User: What is the target, and where does the binder sit on it?

Model: The target is a glycerophosphodiester phosphodiesterase from Clostridium. The site is a mostly helical surface that mixes charged and hydrophobic side chains, bordered by loops.

User: These are the sequences.

Target: MNILNIAHRGYSGKFDENTMIAFKKAIEYGADGIETDIQLSKDGVPVIIHDETLDRTTNGQGFVKDFTFDELKVFRTKSVGQVKELKKDVESNYTLEEIEHFNNNDGEEIPALEELLKLVAESDLKLLNLELKNSIVEYEGMEEKVLDMILKYGLMDRVIISTFNHLSLVKVRKLDSEIKLGALTETTLANVPRYLNDIKVQCYHPYFPSILNEEYMKEIKSGGIMVNPYTINTKDHMLKVIKAGVDCIITNEVELLNSILK

Starting nanobody: EVQLVESGGGLVQPGGSLRLSCAASGFSISHYAMAWFRQAPGKEREFVAESGRFGSTYYGASVVGRFTMSRDDSKNTVYLQMNSLRAEDTAVYYCAALQYGSRSGEYQYWGQGTLVTVSS

Folding the sequences together gives this model.
Amino acid sequence: MNILNIAHRGYSGKFDENTMIAFKKAIEYGADGIETDIQLSKDGVPVIIHDETLDRTTNGQGFVKDFTFDELKVFRTKSVGQVKELKKDVESNYTLEEIEHFNNNDGEEIPALEELLKLVAESDLKLLNLELKNSIVEYEGMEEKVLDMILKYGLMDRVIISTFNHLSLVKVRKLDSEIKLGALTETTLANVPRYLNDIKVQCYHPYFPSILNEEYMKEIKSGGIMVNPYTINTKDHMLKVIKAGVDCIITNEVELLNSILK
Amino acid sequence: EVQLVESGGGLVQPGGSLRLSCAASGFSISHYAMAWFRQAPGKEREFVAESGRFGSTYYGASVVGRFTMSRDDSKNTVYLQMNSLRAEDTAVYYCAALQYGSRSGEYQYWGQGTLVTVSS
């Protein structure tokens, strides 16, 4: 069994999501891959942040697309959710090196995609899943920019480009015949193998409860489709998707998943 | 022999336009990310623009919206259209090439540069 452990927004169960420390720690703690989210700045720089706006995860406000990259570099992340709770007791939850990092930094910067690609190119990481956040905001030239940057660092064979905007996948396929593509869905999509074959996409990235249906999963796997559900954060759900025979598990909990897979 | 030769520099008034060309020989630009840099006297070299194989373009913050880079792989040439020129655009402009798959991100080939002077 060779299920890959994919760090959702980096090691986001323990470090601020979509930050360089979360990516470095995902690699350090033994993730097989990293998943992350791409937006564009006002001046067309690919940047790493999940939401179209700054408000939830940073000390900034407003739409990412309305700031230049230089302006975005001024903002700092704020800890949210589980990470905020863990940071209330750093002595119990973090190593001394991690505590020192937090003490020497007032939050983390919003990364450029280029910083992550350099990190990955210098590492043995098996897989990098780049989600284009182009379903709500229309980013002119995003597909070309991201493809050219992946090519620049020699990473075409280690990347999956995914998006909820399946028209963008069709566009990427016209630009390059071989890069792996992932169709993200929240709905239970009928006829997955036929649909993905029609648009020349290799990977299905579903919200995970749908693929717990055995007949549905059997149909998908019969088409040779790579199945990479999101977001699996509990031992109970990890065991269920493992039993379903998925190819990758996209998780906030890198160490928990490794304790189950290894 | 690998060469990048810039041309089209000169004197232009503020608000004016100028078009630079960079002709490559000894290699095919189709295998390279092509870029423009500039250096004003006493200053560090500054990124201006980059153009990739898939048709992407990137611009430095100081020039975005005013400059347009293009490439013509069939002519092995890249161009920089500079509009709304300002005094601070005065610099020697260099063409550069980065081979795809470079782990360092460093440009391997550089031209000799062409001088652009924006002055009334």
């Amino acid at each position: 069994m060779n299920i890959l452990n994919i760090a959702h927004r980096g090691y986001s169960g323990k470090f601020d999501e979509n930050t360089m420390i979360a990516f470095k720690k995902a690699i350090e703690y033994g993730a097989d891959g990293i998943e992350t989210d791409i937006q564009l700045s006002k001046d067309g720089v690919p940047v790493i942040i999940h939401d179209e706006t700054l408000d939830r995860t940073t000390n900034g406000q407003g739409f990412v697309k309305d700031f230049t990259f230089d302006e975005l570099k001024v903002f700092r992340t704020k800890s949210v959710g589980q990470v905020k709770e863990l940071k209330k007791d750093v002595e119990s939850n973090y190593t001394l090196e991690e505590i020192e990092h937090f003490n020497n930094n007032d939050g983390e910067e919003i990364p450029a995609l280029e910083e992550l690609l350099k990190l990955v190119a210098e590492s043995d990481l098996k897989l990098l899943n780049l989600e284009l956040k182009n379903s709500i905001v229309e980013y002119e030239g995003m597909e070309e920019k991201v493809l050219d940057m992946i090519l620049k660092y020699g990473l075409m064979d280690r990347v999956i480009i995914s998006t909820f905007n399946h028209l963008s996948l069709v566009k990427v396929r016209k630009l390059d015949s071989e890069i792996k593509l992932g169709a993200l869905t929240e709905t239970t999509l009928a006829n997955v193998p036929r649909y993905l074959n029609d648009i020349k996409v290799q990977c299905y990235h579903p919200y995970f409860p749908s693929i717990l249906n055995e007949e549905y999963m059997k149909e998908i796997k019969s088409g040779g489709i790579m199945v990479n559900p999101y977001t699996i954060n509990t031992k109970d759900h990890m065991l269920k998707v493992i039993k379903a025979g998925v190819d990758c598990i996209i998780t906030n909990e890198v160490e928990l998943l490794n304790s189950i897979l290894k | 022999e690998v060469q990048l030769v810039e041309s089209g520099g000169g004197l232009v008034q503020p608000g004016g336009s100028l078009r630079l060309s960079c002709a490559a020989s000894g290699f095919s630009i189709s295998h390279y990310a092509m870029a423009w840099f500039r250096q004003a006297p006493g200053k560090e070299r500054e990124f201006v623009a980059e153009s990739g194989r898939f048709g992407s373009t990137y611009y430095g913050a100081s020039v975005v919206g005013r400059f347009t880079m293009s490439r013509d792989d069939s002519k092995n040439t890249v161009y920089l259209q500079m509009n709304s020129l300002r005094a601070e655009d005065t610099a020697v402009y260099y063409c550069a090439a980065l081979q795809y798959g470079s782990r360092s991100g460093e440009y391997q080939y550089w031209g000799q540069g062409t001088l652009v002077t924006v002055s009334s």

How do they meet?

Model: The binder's CDR2 and CDR3 loops lie against the target helix that includes Glu144 through Tyr153. Numbering is sequential along each chain, with no antibody scheme. All structures and binding effects here are computational estimates, which only experiments could confirm.

User: The first round puts aspartate in place of the binder's Gly101 and histidine in place of Tyr107. What happens?

Model: Gly101 hydrogen-bonds, backbone to backbone, with target Leu151 and Lys152, while Tyr107 grazes Lys152. The variant is predicted to bind much more weakly. It has no reliable pose. Such a close backbone approach may leave little room for aspartate, though neither substitution is tested alone.

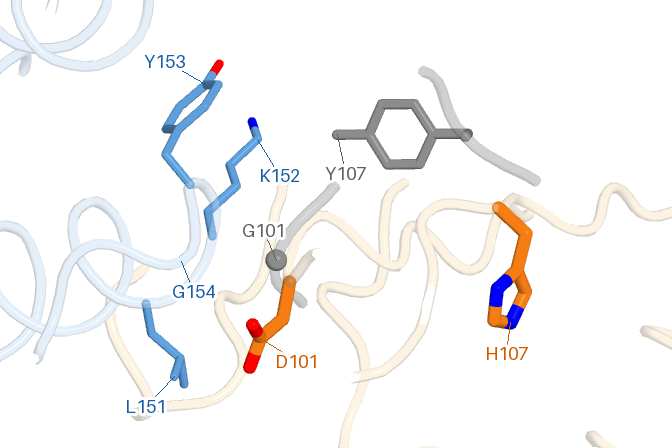
Aspartate in place of Gly101 and histidine in place of Tyr107, overlaid on the earlier pose near target Leu151 and Lys152, with old side chains gray, new ones orange and target residues blue. Each close-up shows one of several predicted models, with close polar atoms joined by dashes; the text goes by what most predictions agree on, which may be fewer bonds.

User: What about leucine in place of Arg53, valine in place of Gly55 and lysine in place of Gly101?

Model: The backbones of Arg53 and Gly55 bond to target Asp148, Arg53 rests against target Leu151, and Gly101 holds the helix backbone. Computed binding goes down sharply. No convincing complex emerges, perhaps because side chains at the glycine positions crowd the helix.

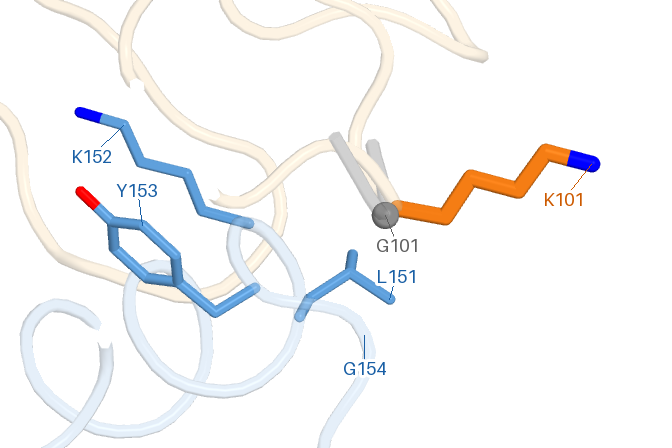
Lysine in place of Gly101, overlaid on the earlier pose near target Leu151 and Lys152.

User: And proline in place of Ser56, glycine in place of Leu98 and phenylalanine in place of Arg103?

Model: Ser56 contacts target Glu144 and Lys145 and bonds to Asp148 through both backbone and hydroxyl. Leu98 leans on target Lys152, and Arg103 skims target Ala121 and Tyr153. This set is predicted to be severely damaging. The pose is uncertain, but proline lacks both an amide hydrogen and a hydroxyl, which could undo the bonding to Asp148.

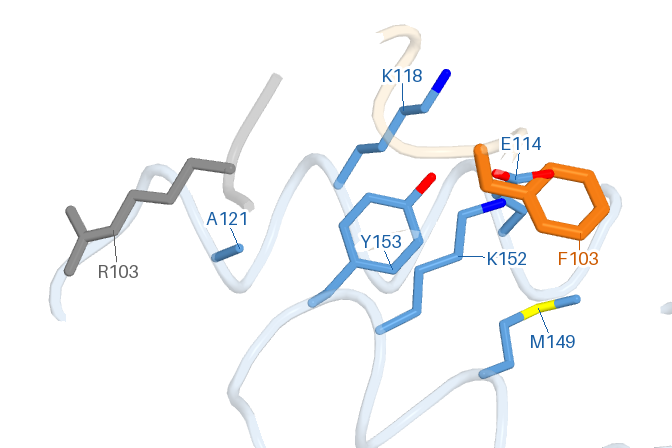
Phenylalanine in place of Arg103, overlaid on the earlier pose near target Ala121 and Tyr153.

User: Next come asparagine in place of Gly52, tryptophan in place of Tyr58 and tyrosine in place of Ser102.

Model: Tyr58 nestles against target Pro46, Lys145 and Met149, bonding to the Lys145 backbone. Gly52 lightly touches target Asp148, and Ser102 brushes target Lys152 and Tyr153. Predicted binding is far weaker. The binder cannot be placed with confidence. Every new residue is larger, so crowding is plausible.

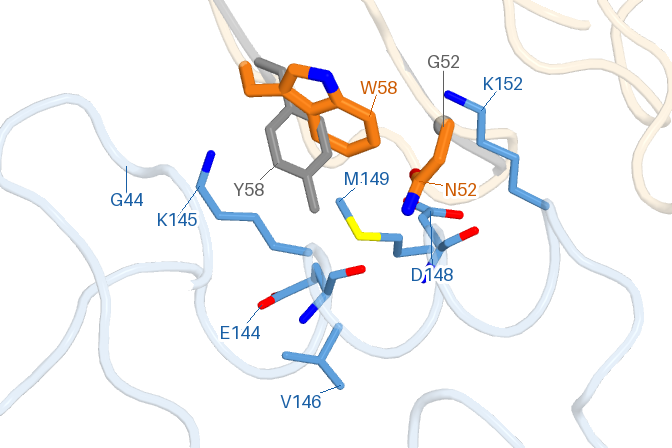
Tryptophan in place of Tyr58 and asparagine in place of Gly52, overlaid on the earlier pose near target Lys145, Asp148 and Met149.

User: How about arginine in place of Gly55, aspartate in place of Tyr58 and glutamate in place of Tyr107?

Model: Gly55 bonds to target Asp148, Tyr58 covers the target's Pro46 and Met149 patch, and Tyr107 grazes target Lys152. These substitutions are predicted to diminish binding. Arg55 keeps the backbone bond, but Asp58 hardly reaches target Lys145, and Glu107 makes no lasting contact. Binder Leu98 and Gly101 also lose their holds on target Lys152. A short, charged side chain probably replaces the ring poorly.

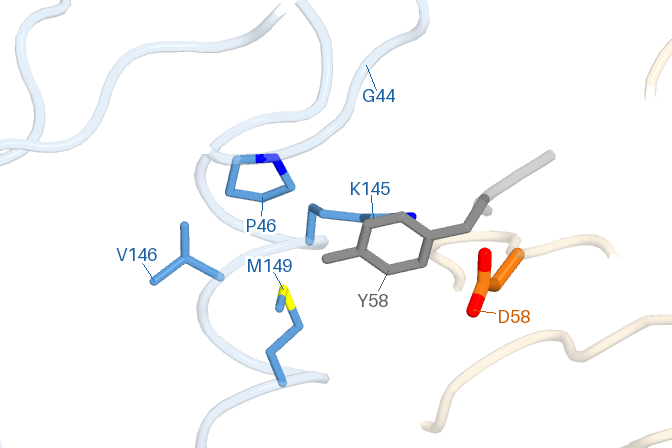
Aspartate in place of Tyr58, near target Pro46, Lys145 and Met149.

User: What of alanine in place of Gly52, leucine in place of Phe54 and isoleucine in place of Tyr100?

Model: Gly52 sits at the edge of target Asp148. Phe54 lies in a pocket of target Leu147, Asp148, Leu151, Met156, Leu175 and Asp176, and Tyr100 covers target Leu151 and Lys152. Computed binding goes down steeply. With no dependable pose, lost aromatic packing is only a possible explanation.

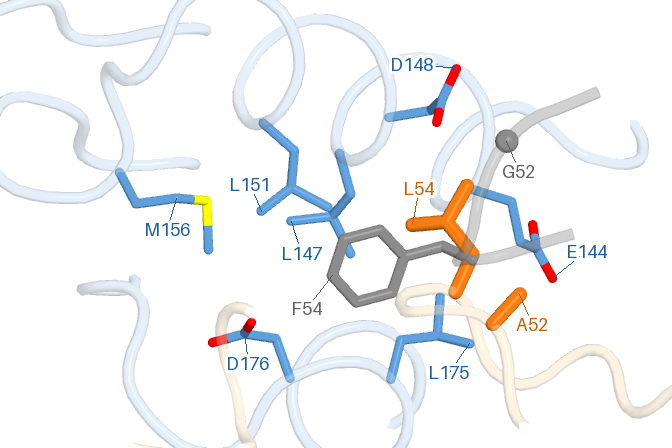
Leucine in place of Phe54 and alanine in place of Gly52, near target Leu147, Asp148 and Leu151.

User: And alanine in place of Ser56, serine in place of Tyr58 and asparagine in place of Tyr107?

Model: The hydroxyls of Ser56 and Tyr58 bond to target Asp148 and Lys145 respectively, and Tyr107 just reaches target Lys152. The variant is predicted to bind more weakly. Ala56 keeps the backbone bond but lacks the hydroxyl, while Ser58 and Asn107 have no stable contacts. The binder shifts, gaining a salt bridge from Arg103 to target Asp157 but losing the one from Glu50 to target Lys152. Removing CDR2 anchors may let it slide.

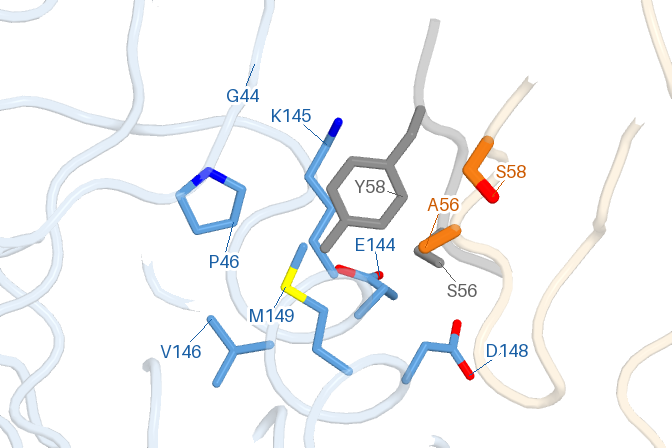
Alanine in place of Ser56 and serine in place of Tyr58, near target Lys145, Asp148 and Met149.

User: Still on the starting design, what do lysine in place of Gln99 and proline in place of Arg103 do?

Model: Gln99 has no persistent target contact, and Arg103 skims target Ala121 and Tyr153. The pair is predicted to boost binding, and both carry forward in the new running best. Lys99 and Pro103 behave much like their predecessors, so their contacts do not explain the gain. Proline might stiffen CDR3, where Ser102 now bonds to the backbone of target Lys152.

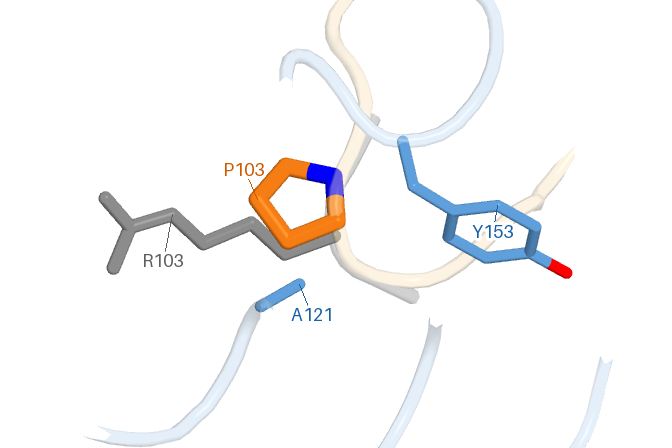
Proline in place of Arg103, near target Ala121 and Tyr153.

User: What follows from tyrosine in place of Phe54, asparagine in place of Gly55 and threonine in place of Pro103?

Model: Phe54 fills its pocket, Gly55 now only brushes target Glu144 and Asp148, and Pro103 grazes target Ala121 and Tyr153. The set is predicted to be tolerated, with binding about level, so the running best stays. Tyr54 preserves the packing and adds a hydrogen bond to target Asp176, while Asn55 and Thr103 make only glancing contacts. The pocket appears to accept either ring.

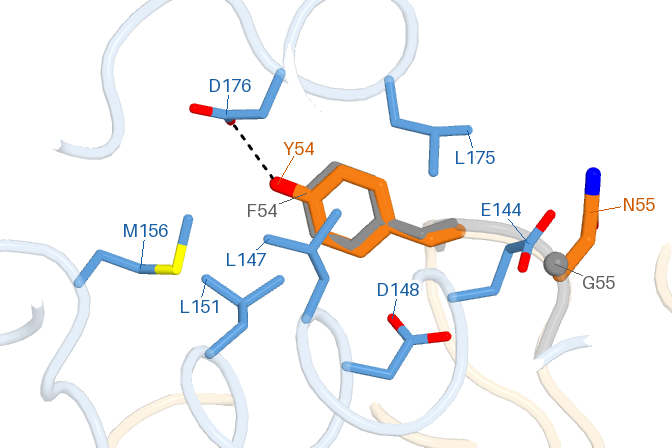
Tyrosine in place of Phe54 and asparagine in place of Gly55, near target Asp148, Leu151 and Asp176.

User: How do threonine in place of Tyr58 and lysine in place of Tyr100 fare?

Model: Tyr58 lies against target Pro46, Lys145 and Met149, and Tyr100 against target Leu151. Predicted binding is much weaker. Thr58 scarcely meets Lys145, and Lys100 finds no steady partner. The binder's Glu50 salt bridge and some CDR3 backbone bonds also vanish, suggesting that these rings help seat both loops.

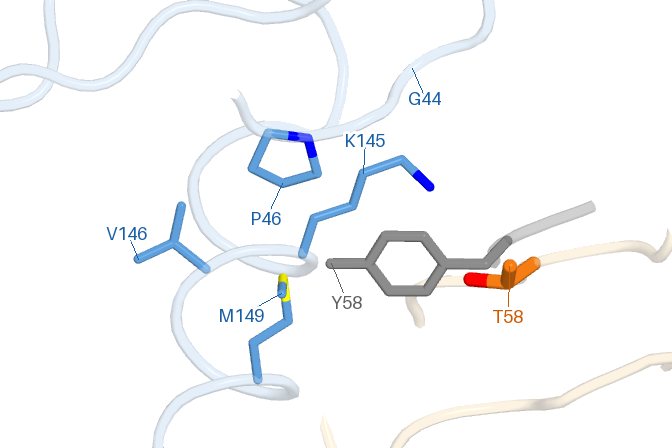
Threonine in place of Tyr58, near target Pro46, Lys145 and Met149.

User: And glutamate in place of Phe54 with tryptophan in place of Tyr58?

Model: Phe54 sits among the target's leucines, and Tyr58 bonds to the backbone of target Lys145. The combination is predicted to be very damaging. No trustworthy pose results. Burying a charge among leucines is probably costly, and tryptophan may not reproduce tyrosine's fit.

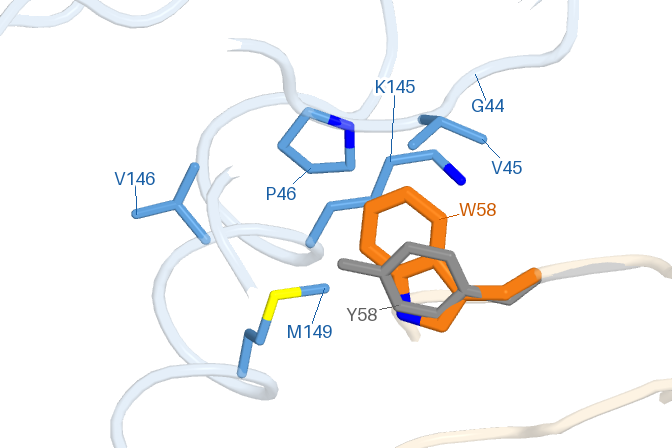
Tryptophan in place of Tyr58, overlaid on the earlier pose near target Pro46, Lys145 and Met149.

User: This round has threonine in place of Gly55, glycine in place of Thr57 and isoleucine in place of Tyr100.

Model: Gly55 brushes target Glu144 and Asp148, Thr57's backbone bonds to target Lys145, and Tyr100 rests on target Leu151. Computed binding goes down a long way. Thr55 gains hydrogen bonds to Asp148 and Ile100 still meets Leu151, but Gly57 disengages and binder Phe54 loses its packing against target Leu151 and Asp176. The new bonds may come at the price of a poorly seated CDR2.

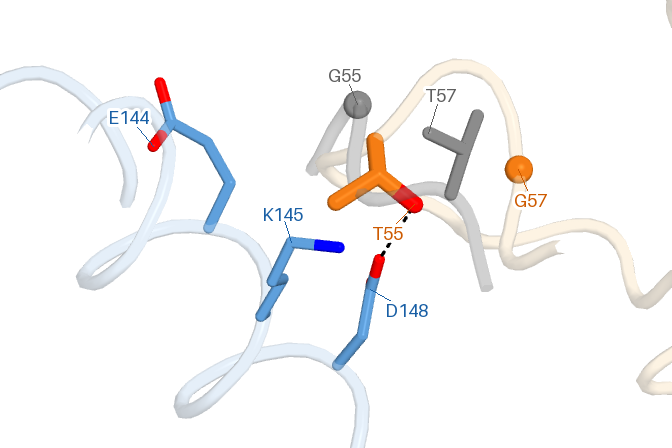
Threonine in place of Gly55 and glycine in place of Thr57, near target Glu144, Lys145 and Asp148.

User: What about tyrosine in place of Phe54 with methionine in place of Ser102?

Model: Phe54 occupies the pocket, and Ser102 shares a backbone hydrogen bond with target Lys152. This variant is predicted to bind more weakly. Tyr54 again bonds to target Asp176, but Met102 loses the backbone bond. Since tyrosine appears in an earlier, tolerated set, methionine is the likelier cause.

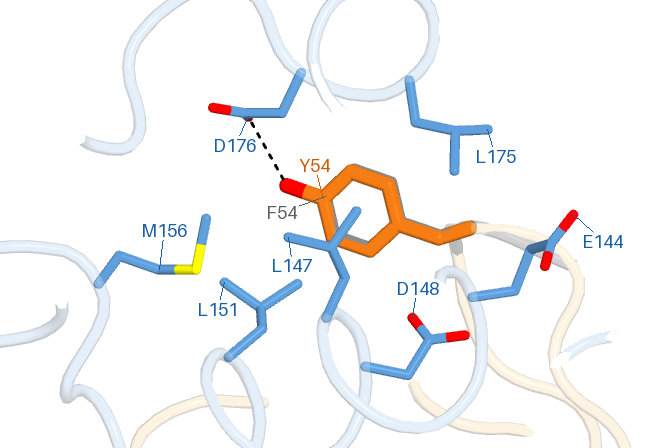
Tyrosine in place of Phe54, near target Leu147, Leu151 and Asp176.

User: And tyrosine in place of Arg53, valine in place of Leu98 and asparagine in place of Ser102?

Model: Arg53 bonds to target Asp148 through its backbone and lies on Leu151. Leu98 leans on target Lys152, whose backbone bonds to Ser102. The variant is predicted to bind more tightly and becomes the running best, with all three substitutions kept. Tyr53 and Asn102 preserve the old contacts, while Val98 only grazes Lys152. A ring may suit Leu151 better than arginine does, but the contacts give no clear explanation.

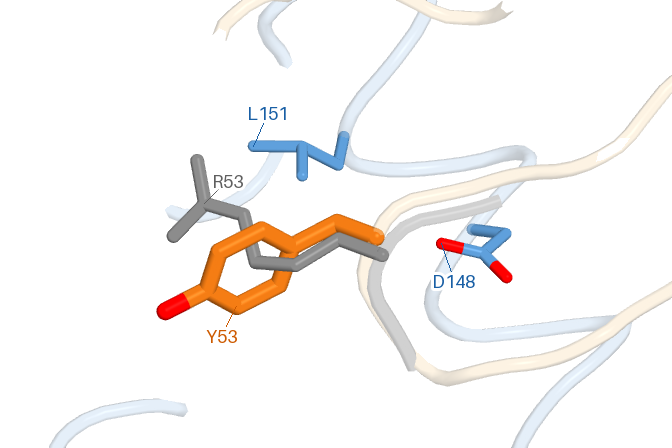
Tyrosine in place of Arg53, near target Asp148 and Leu151.

User: What happens with methionine in place of Phe54 and valine in place of Thr57?

Model: Phe54 spans the pocket from target Glu144 to Asp176, and Thr57's backbone bonds to target Lys145. The pair is predicted to diminish binding greatly. Val57 keeps that bond, but Met54 loses target Leu151, Met156, Leu175 and Asp176. A flexible chain seems unable to fill the space as a ring does.

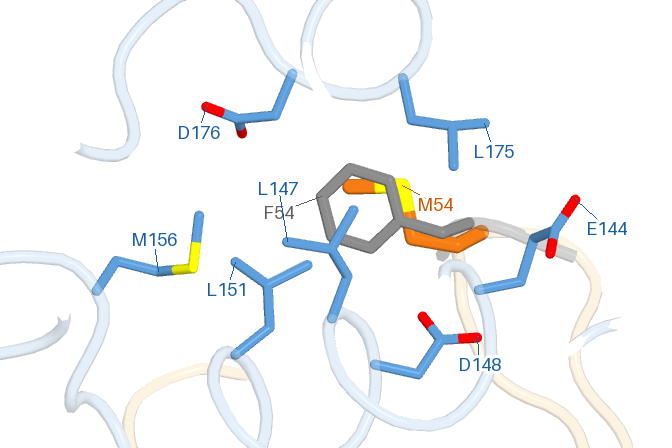
Methionine in place of Phe54, near target Leu147, Leu151 and Leu175.

User: And leucine in place of Phe54 with histidine in place of Tyr107?

Model: Phe54 has those same pocket contacts, and Tyr107 skims target Lys152. Predicted binding is far weaker. Leu54 retains target Leu147, Asp148 and Leu151 but misses Glu144, Met156, Leu175 and Asp176, and His107 makes no lasting contact. Leucine is probably too short, so hydrophobicity alone seems insufficient.

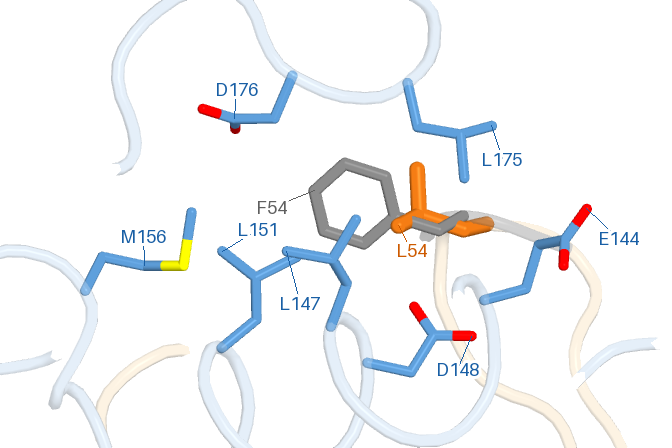
Leucine in place of Phe54, near target Leu147, Leu151 and Leu175.

User: Which design is best overall?

Model: The one with tyrosine in place of Arg53, valine in place of Leu98, lysine in place of Gln99, asparagine in place of Ser102 and proline in place of Arg103. It is predicted to bind much more tightly than the starting design, with a confidently modelled interface.

Final sequence: EVQLVESGGGLVQPGGSLRLSCAASGFSISHYAMAWFRQAPGKEREFVAESGYFGSTYYGASVVGRFTMSRDDSKNTVYLQMNSLRAEDTAVYYCAAVKYGNPSGEYQYWGQGTLVTVSS

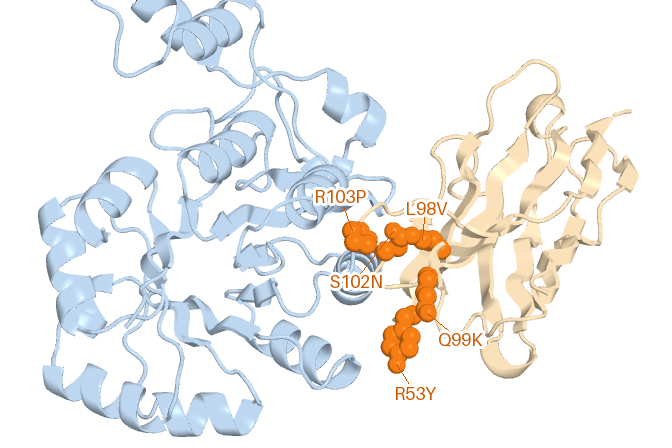
The whole final complex, with the target pale blue, the binder pale orange and side chains that differ from the start as orange spheres.

User: So what does this target want from a binder?

Model: The predictions favor an interface carried by CDR2. Binder position 54 needs an aromatic ring for the leucine-rich pocket, either phenylalanine or, apparently, tyrosine. Tyr58 suits the target's Pro46, Lys145 and Met149 patch. Ser56 and the surrounding backbone hydrogen-bond to target Asp148 and Lys145, while Glu50 pairs with target Lys152.

In CDR3, they favor Tyr100 against target Leu151, with Gly101 and a small polar residue at 102 bonding to the target backbone. The computed gains come from grouped substitutions around these anchors, so no single one earns the credit. The predictions argue against nonaromatic residues at 54, replacing Tyr58 or Tyr100, proline at 56, and added bulk at 52 or 101, though each of these is seen only alongside other substitutions.